# Shaping a minibinder against a Rhizobium DUF6894 protein

The starting design is a 91-residue, three-helix minibinder set against a DUF6894 domain-containing protein from Rhizobium sp. NFR07. All structures and binding outcomes here come from computation, with nothing measured.

Target sequence: MQIFHFNVIYPNKIIPDLEGSAFSDHADAQREAFRSLCSIVANDVEKGRRIEVRQIDVLAPDGSKLHSVTLAELITAVVPFDDDLFFSEVAEQLTRTGELDA

Starting design: MSERARRIVERAIELIDELGERNKERLAKRFGIDVDEWVEEVKEQFRKALENPDDPDAPLFSDDDSDEEIIDNIVLAIKVLALLNRLRRAA

In silico complex, binder last:
């Protein structure tokens, strides 16, 4: 088990992870960092809030940066889903739900 | 959370379950995801929003959001959770 720190980077602030978390290797930490970034974005999107987070940095205990996961990577990763009819069907049926109240 | 937003989120939980099952094989193949896991994660995320609106880890919809904004946000969240699932499987 190794300790990794996950600092969340915004344009005007950094939220440091002072305690850190233990993972078996840095690949597991990288996956958790990307999952955390996705969760932050999903929460902001569901709240109707502007997405401000830029990246999460994965750091070793000495403070050296091992990896960064970025908002740009996330946005690029969801582009292929846009072509599937599944998501347009979900959107259409939700729209009908909004229209059905009187 | 407004009553309208609550209704839309509740419907999204129903739809992801129904449409995920109907399209399971196609979505699993095309997106490289475990559809059953993905559907359960979407439902859990949206149930958190409905049950704990003041929880900082649970999403909230503003009374100022239009239906279009709420729906666009829901669809984006579903896409992001699918990406999370794909990344876990690719590891």
């Amino acid at each position: 088990m190794q300790i990794f720190h996950f600092n969340v980077i915004y344009p005007n602030k950094i939220i440091p992870d002072l305690e850190g978390s233990a993972f078996s290797d840095h690949a597991d930490a990288q996956r958790e960092a990307f999952r955390s970034l996705c969760s932050i974005v999903a929460n902001d999107v569901e709240k109707g809030r502007r997405i401000e987070v830029r990246q999460i940095d994965v750091l070793a205990p000495d403070g050296s940066k091992l990896h960064s996961v970025t908002l740009a990577e996330l946005i690029t990763a969801v582009v292929p889903f846009d072509d599937d009819l599944f998501f347009s069907e979900v959107a259409e049926q939700l729209t009908r739900t909004g229209e059905l109240d009187a | 959370m407004s009553e309208r937003a609550r209704r839309i989120v509740e419907r999204a939980i129903e739809l992801i379950d129904e449409l995920g099952e109907r399209n399971k094989e196609r979505l699993a193949k095309r997106f490289g995801i475990d559809v059953d896991e993905w559907v359960e994660e979407v439902k859990e995320q949206f149930r958190k929003a409905l049950e704990n609106p003041d929880d900082p880890d649970a999403p909230l919809f503003s009374d100022d959001d239009s239906d279009e904004e709420i729906i666009d946000n829901i669809v984006l969240a579903i896409k992001v959770l699918a990406l999370l699932n794909r990344l876990r499987r690719a590891a």

Binder helix 1 lies along the target helix carrying Phe86 and Leu94, with salt bridges to target Asp84 and Asp101. Helix 2 meets target Glu46, Phe86 and Phe87. Helix 3 runs across a largely hydrophobic surface that includes target Phe34, Cys38, Val45, Phe81 and Phe87. Each round alters the current lead, initially this design, and is compared with it.

## Helix 2, the following loop and helix 3

Round 1. True or false: Phe46→Arg makes the design a weaker predicted binder.

Prediction: True, much weaker. In helix 2, Phe46 rests against target Glu46. Arginine might seem a natural partner for that acid, yet the variant has no reliable modelled pose. The aromatic ring may support the binder's own fold as well as the interface.

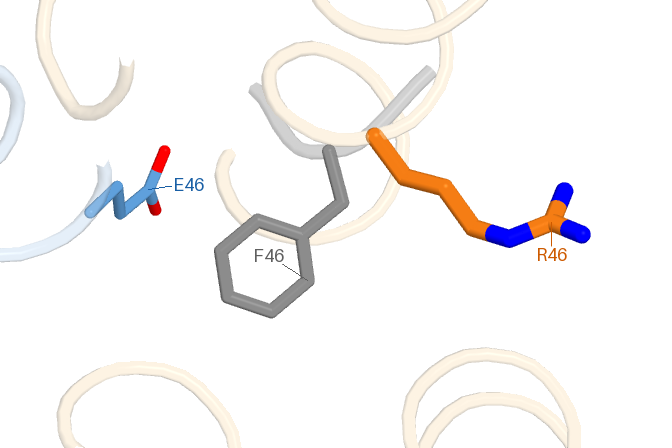
Phe46→Arg, overlaid on the earlier pose beside target Glu46, with the old side chain gray, the new one orange and target residues blue. Throughout, dashed lines are the polar contacts of just the one model drawn; the discussion ignores those that don't recur across predictions.

Round 2. Where does Pro59→Gln stand relative to the current lead?

Prediction: Far ahead, and it becomes the lead. Loop residue Pro59 only grazes target Lys47, and glutamine only grazes target Gly48 and Arg50, but the whole pose shifts. Binder Lys48 now hydrogen-bonds to the target's Glu46 backbone, and the binder's Leu60 backbone to target Arg50. Binder Phe31 trades target Phe81 for Val79, while binder Lys79 loses its salt bridge to target Asp82 and binder Ala82 leaves target Phe81. Removing proline's backbone constraint plausibly lets the loop settle differently.

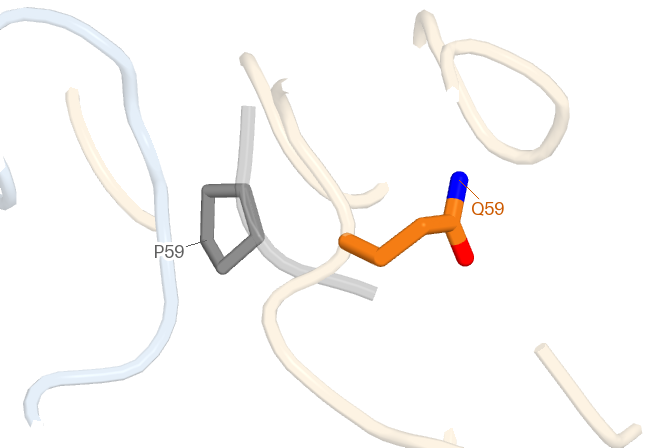
Pro59→Gln, with the old binder overlaid on the new pose and no target residue near enough to draw.

Round 3. In which direction, if any, does Val80→Glu move predicted binding?

Prediction: Sharply downward. Val80, in helix 3, nestles among target Val41, Ile51 and Ile75; glutamate keeps only Ile51. The binder's loop also loses its bonds to target Arg50, and binder Asp57 comes close to the like-charged target Glu52. Placing a carboxylate in this oily patch is probably costly.

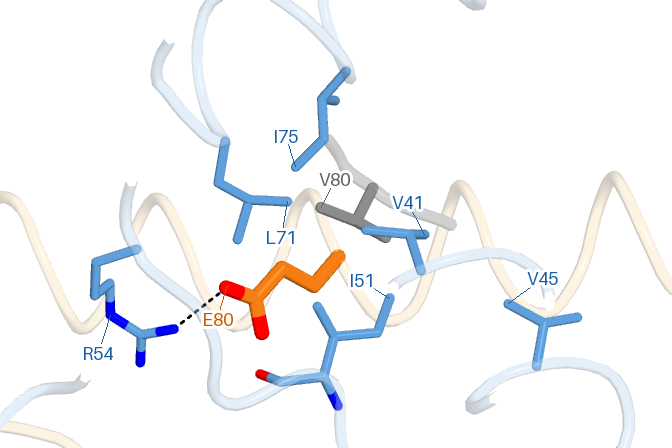
Val80→Glu amid target Val41, Val45, Ile51, Arg54, Leu71 and Ile75.

Round 4. Does Ala77→Asn sacrifice predicted binding strength?

Prediction: No, strength improves, and the substitution is kept. In helix 3, alanine brushes target Ile51, and asparagine brushes both Ile51 and Val45. Binder Lys48 loses its hydrogen bond to the target's Glu46 backbone. These small changes do not explain the gain.

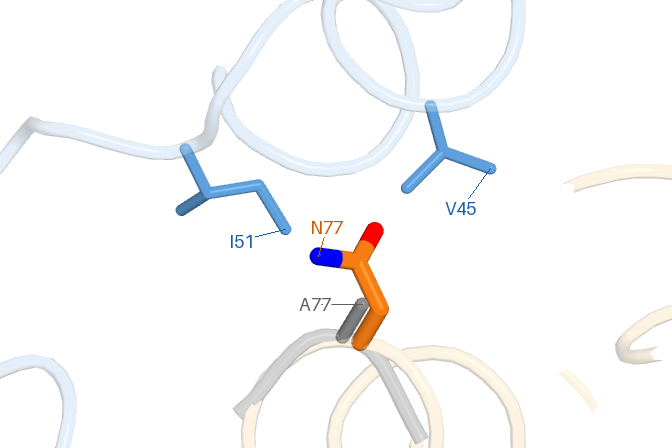
Ala77→Asn beside target Val45 and Ile51.

Round 5. Is Leu76→Val an improvement or a regression over the current lead?

Prediction: A large regression. Leu76 reaches from helix 3 to target Ile51 and Leu71, whereas valine makes only glancing contact with Ile51 and Ile75. Both side chains are hydrophobic, so the likely problem is reach, perhaps compounded by valine's poorer fit in helices.

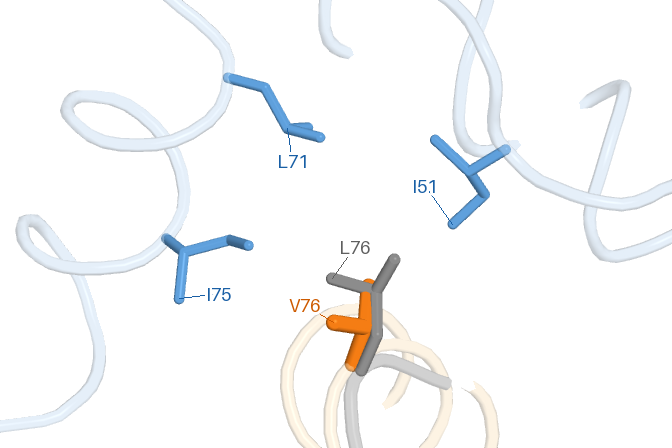
Leu76→Val with target Ile51, Leu71 and Ile75.

## Around target Phe86, Phe87 and Val45

Round 6. True or false: Asn23→Arg weakens predicted binding.

Prediction: False; it barely shifts, and the lead stays. Asn23, in helix 1, skims target Phe86. Arginine forms a salt bridge with target Glu89, while binder Leu19 loses its contact with that residue. An ion pair near solvent may offer little net benefit.

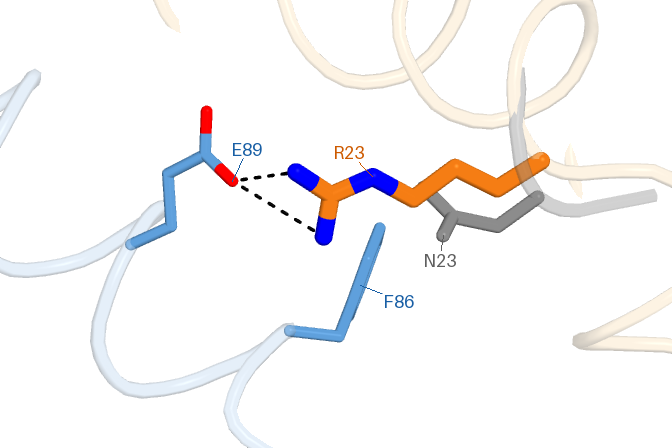
Asn23→Arg near target Phe86 and Glu89.

Round 7. Where does Gln45→His/Val75→Leu stand against the current lead?

Prediction: Ahead, and both substitutions are carried forward. In helix 2, histidine sits against target Val45, which glutamine hardly reached. In helix 3, position 75 exchanges target Phe87 for Val90. Binder Leu60 gains a backbone hydrogen bond with target Gly48, and binder Lys79 and Leu87 gain target Val79 and Phe34, respectively. Closer packing may account for the gain, but neither substitution can be credited alone.

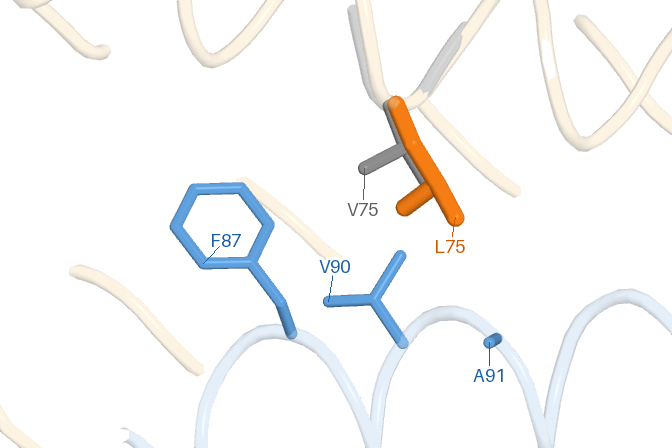
Val75→Leu with target Phe87, Val90 and Ala91.

Round 8. Which way, if any, does Phe31→Tyr/Arg86→His move predicted binding?

Prediction: Neither way, so the lead is unchanged. Phe31, in helix 1, lies against target Val78, Val79, Asp84 and Phe87. Tyrosine keeps these, adds Pro80 and hydrogen-bonds to Asp84. In helix 3, histidine rests on target Val78 just as arginine does. The new hydrogen bond may merely replace bonds to water, and the binder's Leu60 backbone bond is lost.

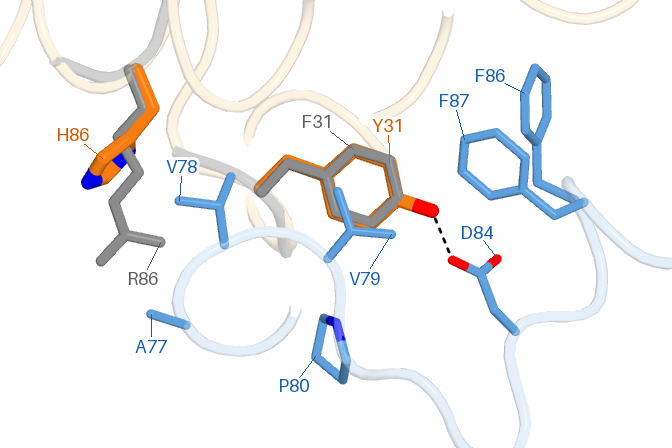
Phe31→Tyr/Arg86→His with target residues including Val78, Val79, Pro80, Asp84 and Phe87.

Round 9. Does His45→Asn/Asn73→Gln sacrifice predicted binding strength?

Prediction: Yes, heavily. Asparagine at 45 replaces packing on target Val45 with a hydrogen bond to its backbone. Glutamine at 73, in helix 3, leans on target Arg50, which the shorter side chain only grazed. Binder Val80 also loses target Ile75, and binder Ala58 loses target Gly48. Loosened packing could be responsible, though the blame cannot be divided between the substitutions.

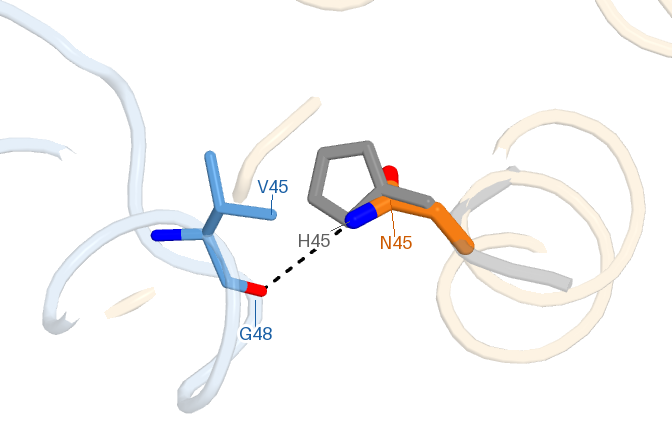
His45→Asn beside target Val45 and Gly48.

## The binder's loop and helices 1 and 3

Round 10. Is Asp57→Glu an improvement or a regression?

Prediction: Neither; it performs on par and is not kept. Either acid at this loop position only brushes target Lys47 and Arg49. The extra length apparently falls short of creating a salt bridge to them.

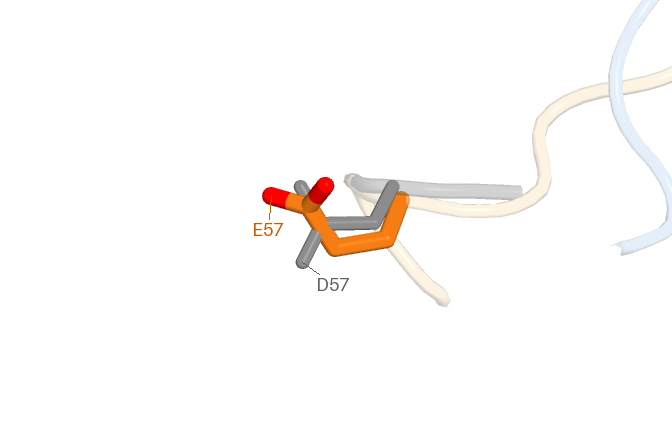
Asp57→Glu, with no target residue close enough to show.

Round 11. True or false: Arg26→Lys/Leu75→Ile makes a weaker predicted binder.

Prediction: False; binding is about the same, and the lead stands. In helix 1, Arg26 pairs with target Asp84, while lysine finds no lasting partner. Isoleucine at 75 contacts target Phe87 and Ala91 in place of Val90. The salt bridge may be dispensable, or the two substitutions may offset each other.

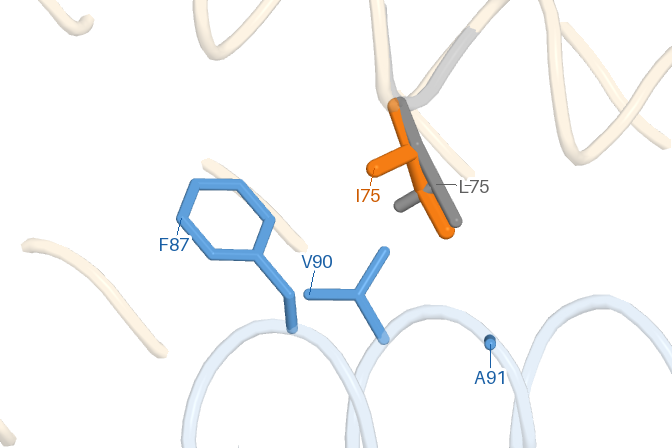
Leu75→Ile with target Phe87, Val90 and Ala91.

Round 12. Where does Arg30→Gln stand relative to the current lead?

Prediction: Level with it, so arginine stays. In the lead, this helix 1 residue only skims target Val78, Asp83 and Asp84, and glutamine skims Val78 and Asp84. With so little contact, the positive charge probably contributes little despite the nearby acids.

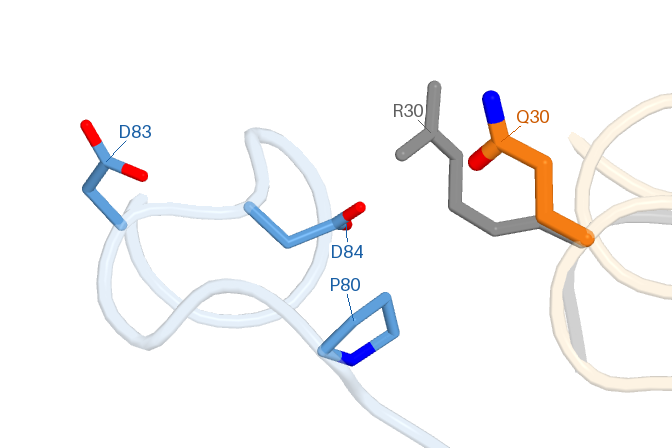
Arg30→Gln near target Pro80, Asp83 and Asp84.

Round 13. In which direction, if any, does Leu19→Met/Arg30→His shift predicted binding?

Prediction: There is no clear shift, and neither is kept. In helix 1, methionine retains leucine's contacts with target Phe86 and Glu89 and adds Val90. Histidine at 30 remains peripheral, grazing target Val78 and Asp83. One flexible hydrophobic side chain seems able to stand in for another at 19.

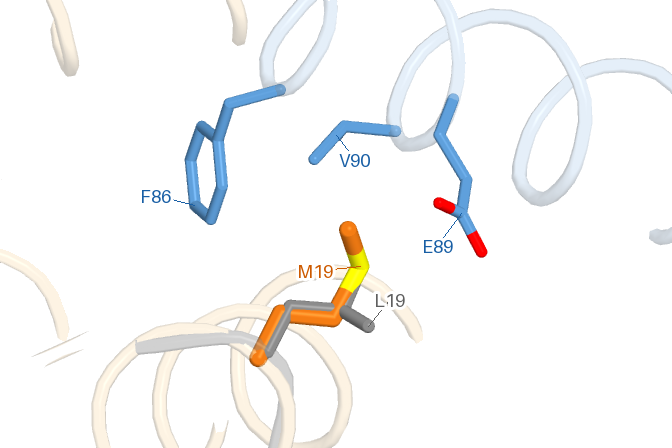
Leu19→Met with target Phe86, Glu89 and Val90.

Round 14. Does Ile78→Met sacrifice predicted binding strength?

Prediction: No, strength is preserved, though the lead does not change. Ile78, in helix 3, lies against target Phe87, and methionine reaches Val90 too. Binder Trp38 also picks up target Phe87. The added packing may be balanced by the cost of ordering methionine's flexible chain.

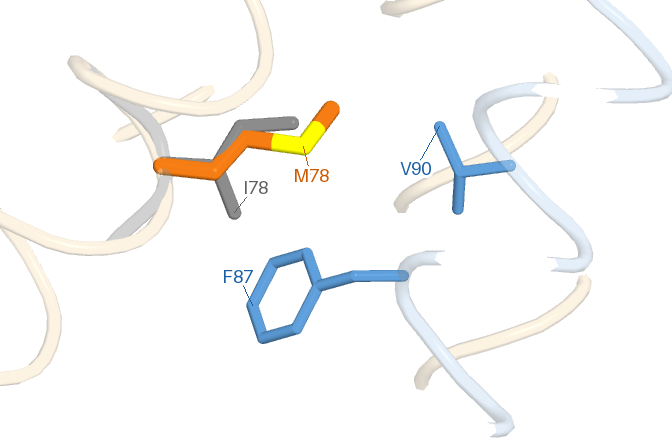
Ile78→Met against target Phe87 and Val90.

## Around target Glu46 and Val79

Round 15. Is Lys48→Tyr an improvement or a regression over the current lead?

Prediction: A regression. Lys48, in helix 2, lightly touches target Glu46, while tyrosine makes no consistent contact with the target. Losing a positive charge near that acid may matter, but such faint contacts leave the cause uncertain.

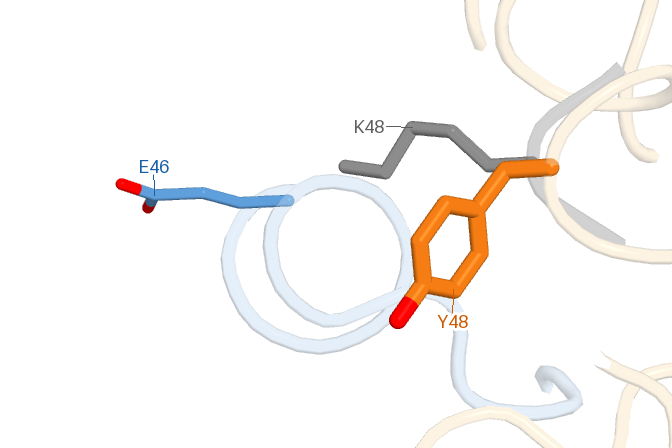
Lys48→Tyr near target Glu46.

Round 16. True or false: Lys79→Ala weakens predicted binding.

Prediction: True, by a wide margin. In helix 3, Lys79 stretches across target Ile75, Val79 and Phe87. Alanine touches Phe81 and Phe87 but gives up Ile75 and Val79, and binder Ala58 and Leu60 both lose target Gly48. The lysine has no salt bridge to the target in the lead, so its long hydrocarbon stem is probably what counts.

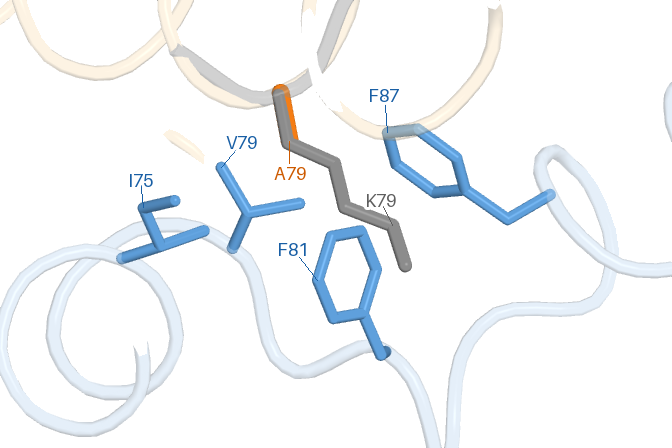
Lys79→Ala with target Ile75, Val79, Phe81 and Phe87.

Round 17. Where does His45→Arg/Ala82→Ile stand against the current lead?

Prediction: Level, and the lead is retained. Arginine keeps histidine's packing on target Val45 and hydrogen-bonds to the target's Arg49 backbone. In helix 3, isoleucine presses on target Val79 and Phe87, where alanine only brushed Val78 and Val79. However, binder Leu76 loses target Ile51 and binder Phe31 loses target Val78, so gains and losses may cancel.

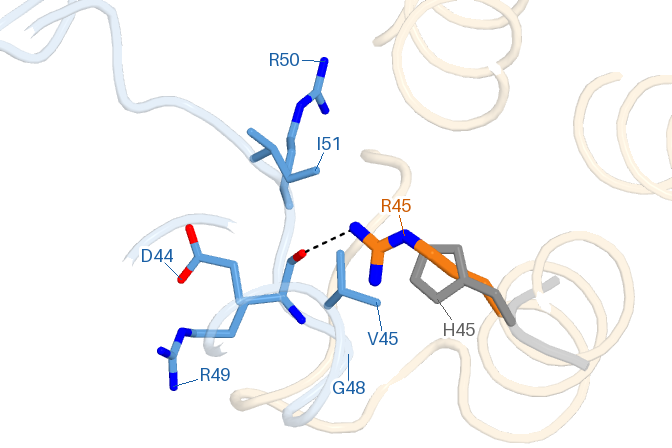
His45→Arg beside target Asp44, Val45, Gly48, Arg49, Arg50 and Ile51.

Round 18. Which way, if any, does Phe31→Asn move predicted binding?

Prediction: Neither way, and phenylalanine stays. Asparagine keeps target Val79, gives up Val78, Asp84 and Phe87, and both touches target Phe81 and hydrogen-bonds to its backbone. Binder Leu27 also reaches target Phe81, and binder Arg22 pairs with target Glu89. This edge of the interface seems able to rearrange around a small polar residue as well as an aromatic one.

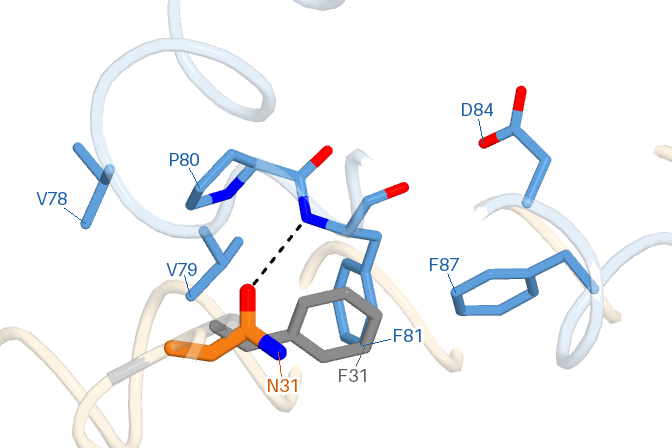
Phe31→Asn with target Val78, Val79, Pro80, Phe81, Asp84 and Phe87.

## What the target asks of a binder

The best design is the lead from round 7, carrying Gln45→His/Pro59→Gln/Val75→Leu/Ala77→Asn. Its modelled interface is confident, and it is predicted to bind far better than the starting design.

Final design: MSERARRIVERAIELIDELGERNKERLAKRFGIDVDEWVEEVKEHFRKALENPDDPDAQLFSDDDSDEEIIDNILLNIKVLALLNRLRRAA

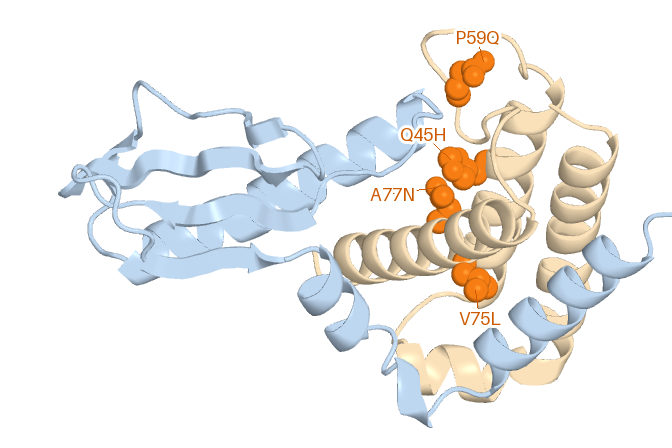
The whole final complex, with the target pale blue, the binder pale orange and side chains that differ from the start shown as orange spheres.

The predictions favor well-fitted nonpolar packing from helix 3: a small hydrophobic residue like Val80 against target Val41, Ile51 and Ile75, leucine's reach at 76 against target Ile51, and a long side chain like Lys79 across target Ile75, Val79 and Phe87. Binder Ile8, Ala12, Leu15, Ile71 and Ile74 cover target Leu94, though none of them is varied here.

They also favor glutamine over proline at binder position 59, asparagine over alanine at 77, and keeping Phe46 and Lys48. Histidine at 45 and leucine at 75 help as a pair, and the variants that keep position 45 packed on target Val45 hold up. Binder positions 23, 30, 31, 57 and 78 tolerate the alternatives tried, and extra salt bridges or hydrogen bonds at the edges bring no clear predicted gain.

The changes to avoid, by these predictions, are an acid at binder position 80, shorter side chains at 76 or 79, arginine at 46, tyrosine at 48, and asparagine at 45 combined with glutamine at 73.